User: How can an antibody grip a helical surface where acidic and basic side chains sit side by side among hydrophobic ones? The target is a helix-turn-helix transcriptional regulator from Veillonella.

Target: MKKHAKLKGLRNQCDLSQKKVGEQLGITAQAYNSKENGKTQFTYSECLVIRDMLAERLGTTLTIDELFA

Starting antibody Fv: VH: EVQLVESGGGLVQPGGSLRLSCATSGYTDDGYAMHWMRQAPGKGLEWVAGIALSNLKTSYADSVKGRFTISVDKSKNTLYLQMNSLRAEDTAVYYCARPGYPVLGEGSYIRDVWGQGTLVTVSS VL: DIQMTQSPSSLSASVGDRVTITCRASQDIEGTLNWYQQKPGKAPKLLIYYADNLQSGVPSRFSGSGSGTDYTLTISSLQPEDFATYYCQQRLDWILTFGAGTKVEIK

In silico complex, binder last:
Amino acid sequence: MKKHAKLKGLRNQCDLSQKKVGEQLGITAQAYNSKENGKTQFTYSECLVIRDMLAERLGTTLTIDELFA
Amino acid sequence: EVQLVESGGGLVQPGGSLRLSCATSGYTDDGYAMHWMRQAPGKGLEWVAGIALSNLKTSYADSVKGRFTISVDKSKNTLYLQMNSLRAEDTAVYYCARPGYPVLGEGSYIRDVWGQGTLVTVSS
Amino acid sequence: DIQMTQSPSSLSASVGDRVTITCRASQDIEGTLNWYQQKPGKAPKLLIYYADNLQSGVPSRFSGSGSGTDYTLTISSLQPEDFATYYCQQRLDWILTFGAGTKVEIK
């Protein structure tokens, strides 16, 4: 499974914990950690939510491919 | 409960200035963007400006660049739009907004929050 | 910037009619398309988010569909309270872009 290093970097840049993102996805911090580290997959809906969350917080445009590909 | 209330609209001559305020209540998450939209009488919605609250990065529609400034005073929970060099085409109802986003797992959506709008009229 | 082309600009319909409004983006927006309803003198109200998800409290006669560049709002049986102006909005990029709107009027 592919680790999502750019996602992790941008999440940390926004000062967002894995718990905080997990809350927005309706999952636990541990479940989010597994997805971010490539042990399990994000759903497409989760990718959209995360992309929009990060884009709004950073004031920039982000793509699914750059975060999750 | 998040509420947004705009103020500062009014009648102004071309070339004049106004500052719009948007008071926010019930919401203190400084990570999300806030935006100004406008709607000219009988016309569609137009995005004007946005500010990302986590890093204060701003962006503007081309039609207002160099004339309008978006800012926030976090201590007052207030978003501002300073409008300079106003033109007739700036006549509109101005809305402040926090766009909504989905929260998965509960089938809910963090609500779009829009103010009721404030009218700016620019005429001779 | 992403351009949103909305059609038609207006339509006349009767209560009970099926209404279809379309929105085309200048590039693939990956389903990040919202639909808003606006009544005179009011702020816009969200109906549909991410192309096909119904906002809580919105009647089931509203539905959305589409992907890539082409999106559709459908009202299956128009009701008196549905006469309003409808806007699509993309949120793929941070610079939010609305369609020009579709005014739905009583025939």

Expert: It must cover nonpolar patches while giving buried polar groups suitable partners. All structures and outcomes here are model predictions, not measurements. H: and L: mark the antibody's heavy and light chains, each numbered sequentially; residues without a prefix belong to the target.

User: What does the first step, H:Y32H, H:P102L and L:Y50I, do?

Expert: It is expected to reduce affinity sharply, so the start remains the best design so far. Originally, H:Tyr32 lies against Arg57, H:Pro102 meets Val49, and L:Tyr50 covers Leu48 while hydrogen-bonding to Asp52. Isoleucine cannot make that bond, and losing proline may loosen CDR-H3, but the variant has no reliable placement to inspect.

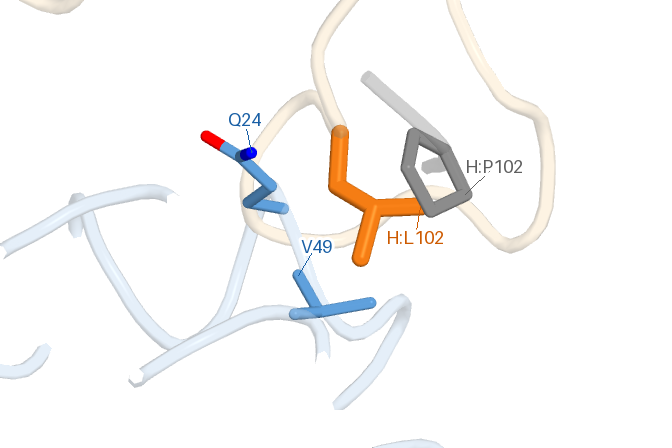
H:P102L overlaid on the earlier pose near Gln24 and Val49, with the old side chain gray, the new one orange and target residues blue. Each close-up shows one of several predicted models, with close polar atoms joined by dashes; a bond that most other predictions lack is treated as absent in the text.

User: What about H:S54D with H:L104F?

Expert: Again, a large reduction in affinity is expected. H:Ser54 in CDR-H2 bonds to the Arg57 backbone, while H:Leu104 in CDR-H3 nestles among Leu25, Ser45, Glu46 and Val49. Phenylalanine might crowd that niche, or aspartate might suit a backbone carbonyl poorly. With the pose uncertain, neither can be singled out.

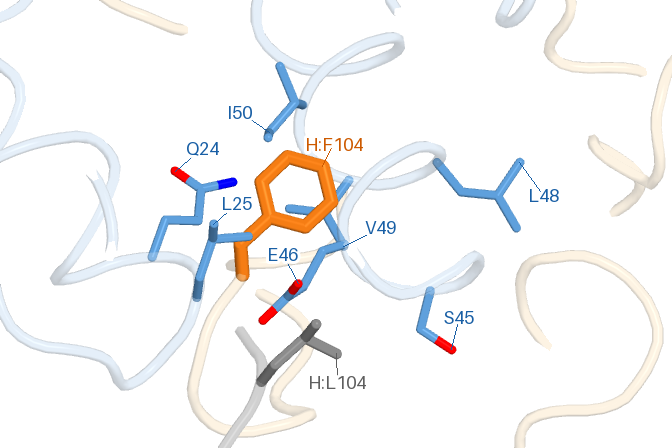
H:L104F overlaid on the earlier pose near Leu25, Ser45, Glu46 and Val49.

User: And H:R111K with L:D93S?

Expert: This pair is expected to enhance affinity and is carried forward. Neither residue at H:111 touches the target consistently, and L:Ser93 in CDR-L3 only grazes Thr61, where the aspartate rested. Removing a charge there might ease desolvation, but the contacts do not explain the gain.

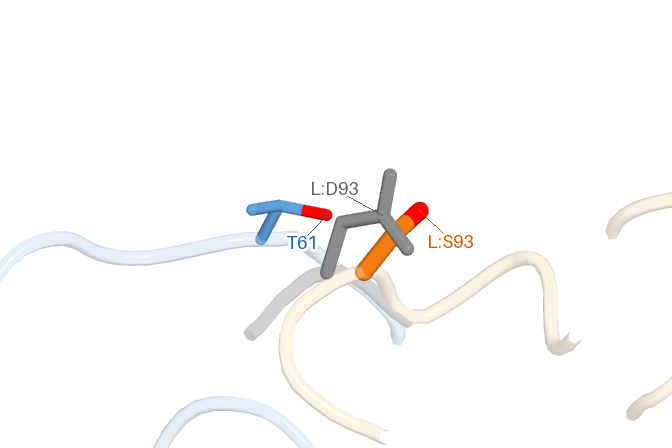
L:D93S beside Thr61.

User: What happens with H:S54R?

Expert: Affinity is expected to stay about the same, and the mutation is not kept. Arginine trades serine's bond to the Arg57 backbone for contact with Cys14 and a salt bridge to Asp15. These may roughly cancel.

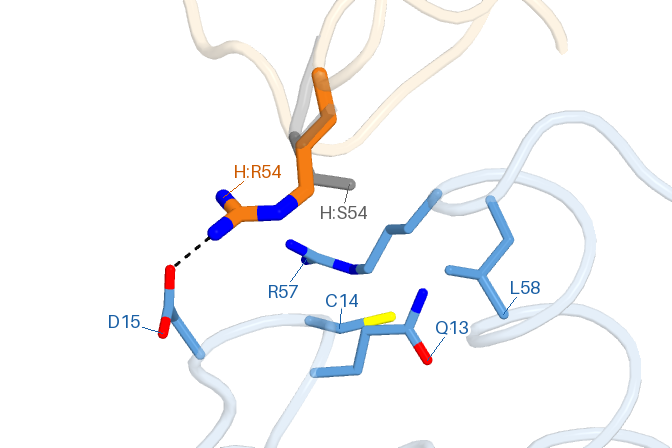
H:S54R near Cys14, Asp15 and Arg57.

User: How about H:G100N and H:V103I in CDR-H3?

Expert: They are expected to reduce affinity and are dropped. H:Ile103 sits more firmly against Gln24 than valine did, and H:Asn100, like the glycine, finds no steady partner. H:Pro102 loses its backbone bond to Gln24 and H:Ala33 leaves Glu56, so despite new contacts elsewhere, the loop may sit less comfortably.

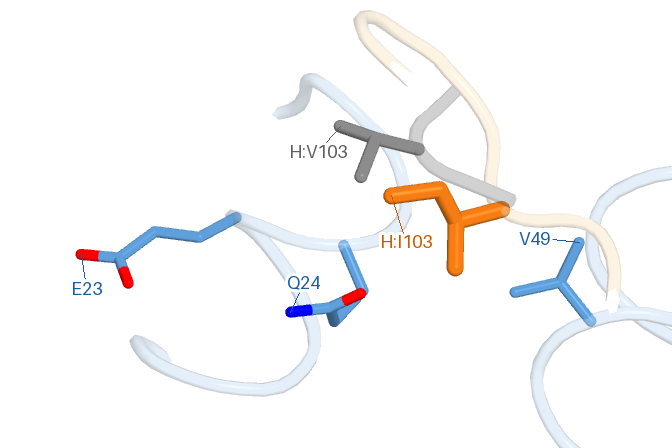
H:V103I near Glu23, Gln24 and Val49.

User: What follows from H:L104S with L:T32K?

Expert: Expected affinity falls steeply, so neither stays. Serine is too small to fill the niche H:Leu104 occupies. In CDR-L1, L:Thr32 only brushes Arg51 and Asp52, and lysine would bring a positive charge near both. Either could matter, but no dependable pose emerges.

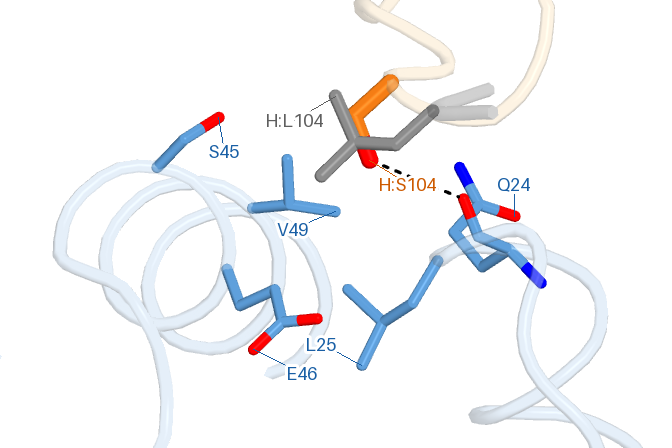
H:L104S near Leu25, Ser45, Glu46 and Val49.

User: And H:P99H with L:W94S?

Expert: The pair is expected to reduce affinity and is set aside. H:99 skims Glu56 either way. In CDR-L3, L:Ser94 keeps the contact with Thr60 and the backbone bond to Thr61, but loses tryptophan's cover over Gly59 and its bond to the Ala55 backbone. Losing the broad indole is a plausible cause.

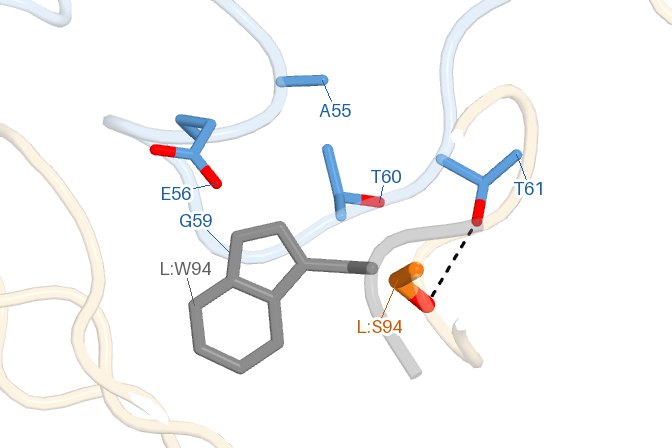
L:W94S near Ala55, Gly59, Thr60 and Thr61.

User: What does H:Y32R do in CDR-H1?

Expert: Enhanced affinity is expected, making this the best design so far. The tyrosine by now hardly reaches Glu56, whereas arginine lies along Glu56 and Arg57 and forms a salt bridge with the former. H:Asp30 also gains a backbone bond to Arg57. These gains apparently outweigh having two arginines close together.

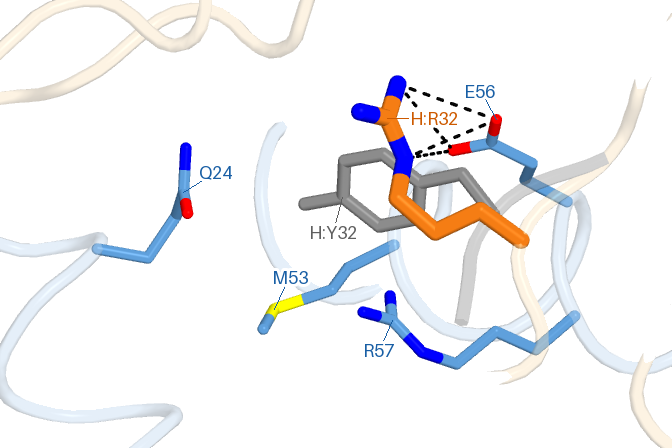
H:Y32R near Glu56 and Arg57.

User: What about H:Y109N, L:E30Y and L:T32L together?

Expert: The trio is expected to enhance affinity, and all are kept. L:30 gives up its salt bridge with Arg51, but as tyrosine it spreads across Thr63, Ile64 and Asp65, hydrogen-bonding to Asp65 and, through backbone, to Tyr44. L:Leu32 settles against Leu48 and Arg51, where threonine made only glancing contact. H:109 makes no steady contact either way. Broader CDR-L1 coverage may outweigh the lost charge pairs, which include L:Arg91 with Glu56, though no mutation is isolated.

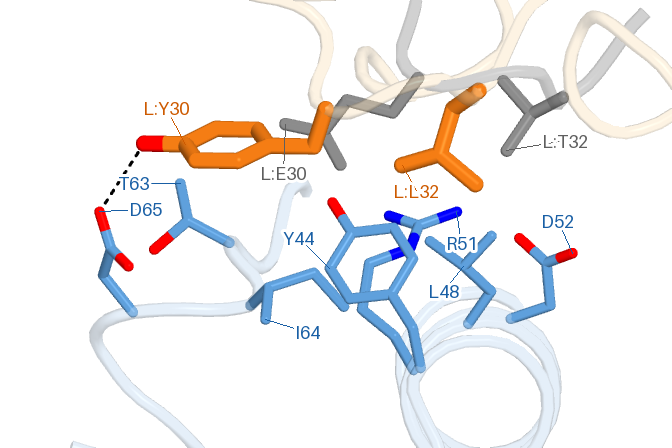
L:E30Y and L:T32L near Tyr44, Leu48, Arg51, Thr63, Ile64 and Asp65.

User: And L:Y30L with L:L32K?

Expert: These are expected to reduce affinity greatly and are discarded. L:Leu30 loses tyrosine's whole network and merely grazes Arg51. L:Lys32 pairs with Asp52, but leaves Leu48 and sits near the like-charged Arg51. CDR-H3 also loses contacts with Gln24 and Val49, suggesting a wider shift.

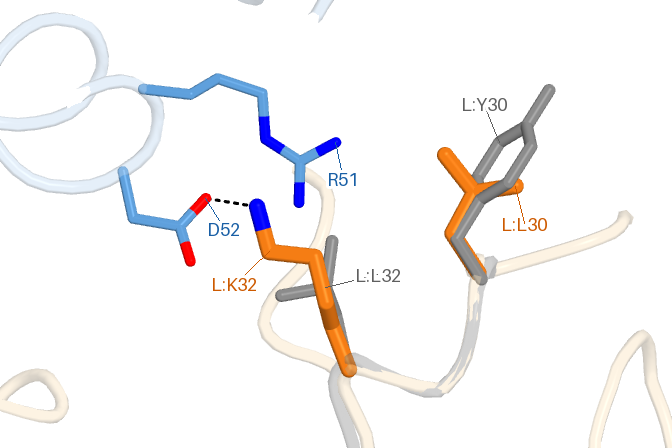
L:Y30L and L:L32K near Arg51 and Asp52, with the old binder overlaid on the new pose.

User: What does L:Y50S do in CDR-L2?

Expert: It is expected to reduce affinity, so tyrosine stays. The ring covers Leu48, Val49 and Asp52, and the residue hydrogen-bonds to Asp52 and the Leu48 backbone. Serine holds none of these, and L:Tyr30 slips off Ile64 and Asp65. A hydroxyl without the ring's reach seems insufficient.

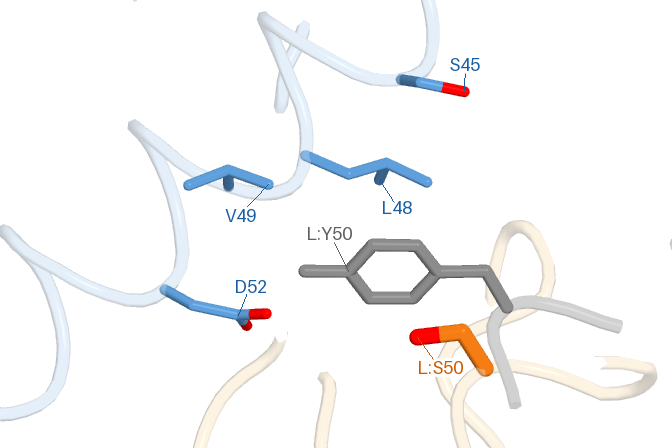
L:Y50S near Leu48, Val49 and Asp52.

User: How does H:S54R fare alongside H:V103N?

Expert: Together they are expected to enhance affinity, giving a new best design so far. H:Arg54 replaces serine's backbone bond at Arg57 with one at Gln13, touches Cys14 and Arg57, and pairs with Asp15. H:Asn103 keeps valine's contact with Gln24 and adds a bond to the Glu23 backbone, while L:Arg91 regains Glu56. Since H:S54R alone was neutral earlier, the gain may come from the asparagine, the combination or the changed background.

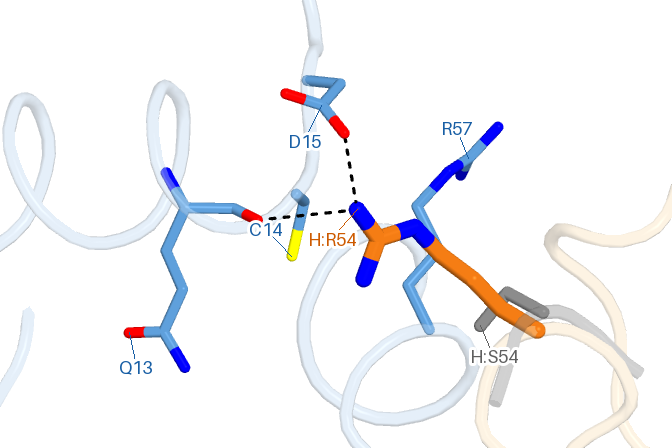
H:S54R near Gln13, Cys14, Asp15 and Arg57.

User: What about H:N55L with L:L32D?

Expert: A large loss of affinity is expected, and both are dropped. H:Leu55 touches Leu58 but cannot make asparagine's bond to its backbone, and neighbouring H:Arg54 loses its hold on Gln13, Cys14 and Arg57. L:Asp32 abandons Leu48 and pairs with Arg51, but approaches Asp52. This mirrors the lysine: either charge seems to meet a repelling neighbour.

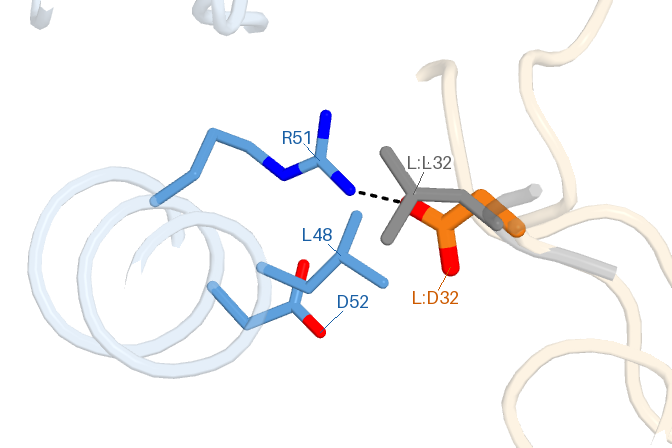
L:L32D near Leu48, Arg51 and Asp52.

User: And H:N103T with L:L92G?

Expert: This step is expected to reduce affinity and is not retained. H:Thr103 bonds to Gln24 instead of the Glu23 backbone. L:Gly92 in CDR-L3 loses leucine's contact with Thr63 and its backbone bond to Arg51, and L:Tyr30 loses contacts along Thr63 to Asp65. The leucine may help brace that tyrosine.

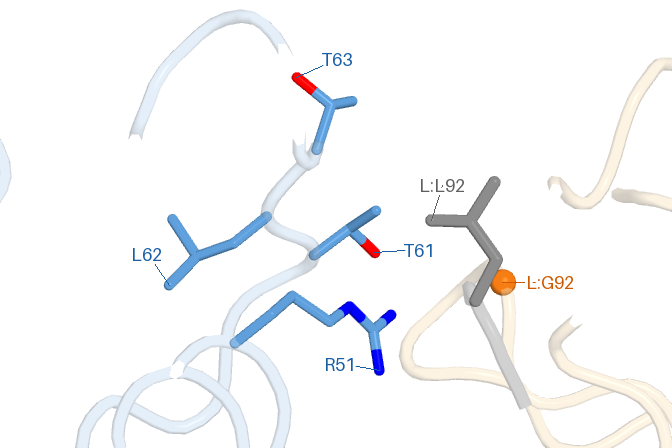
L:L92G near Arg51, Thr61 and Thr63.

User: What do H:L104K and L:L92Y do?

Expert: Expected affinity drops, so neither is adopted. H:Lys104 keeps the backbone-to-backbone bond with Gln24 but loses leucine's contacts with Leu25, Ser45, Glu46 and Val49, perhaps because its charge resists burial. L:Tyr92 keeps the backbone bond to Arg51 but meets Thr61 instead of Thr63, and L:Tyr30 again loses Thr63 and Ile64.

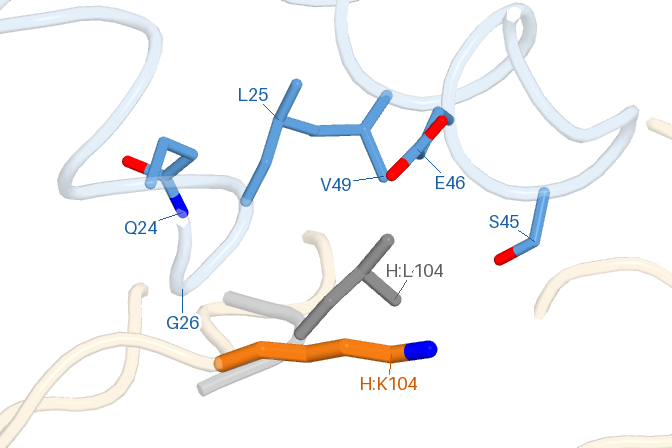
H:L104K near Gln24, Leu25, Ser45, Glu46 and Val49.

User: Which design is best overall?

Expert: The one combining H:Y32R, H:S54R, H:V103N, H:Y109N, H:R111K, L:E30Y, L:T32L and L:D93S. It is expected to enhance affinity greatly over the start, and its interface is predicted with confidence.

Final Fv: VH: EVQLVESGGGLVQPGGSLRLSCATSGYTDDGRAMHWMRQAPGKGLEWVAGIALRNLKTSYADSVKGRFTISVDKSKNTLYLQMNSLRAEDTAVYYCARPGYPNLGEGSNIKDVWGQGTLVTVSS VL: DIQMTQSPSSLSASVGDRVTITCRASQDIYGLLNWYQQKPGKAPKLLIYYADNLQSGVPSRFSGSGSGTDYTLTISSLQPEDFATYYCQQRLSWILTFGAGTKVEIK

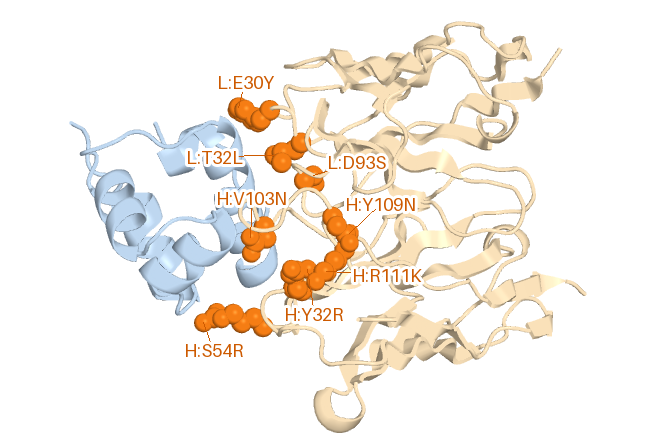
The final complex, with the target pale blue, the binder pale orange and side chains that differ from the start as orange spheres.

User: So what does this target want from a binder?

Expert: The predictions favor shaped, uncharged side chains over its hydrophobic patches: leucine at H:104 between Leu25 and Val49, leucine at L:32 against Leu48 and Arg51, and leucine at L:92 by Thr63. They favor large aromatics that can also hydrogen-bond: L:Tyr50 at Leu48 and Asp52, L:Tyr30 along Thr63 to Asp65, and L:Trp94 over Gly59 and Thr60. H:Tyr101 and H:Pro102 add cover around Gln24.

Asparagines at H:55 and H:103 suit the exposed backbone of Leu58 and Glu23. Charges fit where H:Arg54 meets Asp15, H:Asp29 meets Arg57, and L:Arg91 meets Asp52 and Glu56. Arginine is also favored at H:32, although its Glu56 salt bridge is not a steady feature of the final model.

The predictions disfavor either charge at L:32, replacing H:Leu104 with something smaller, bulkier or charged, and shrinking the light-chain aromatics. Of these, only L:Y50S appears alone, so the rest remain inferences from combined mutations.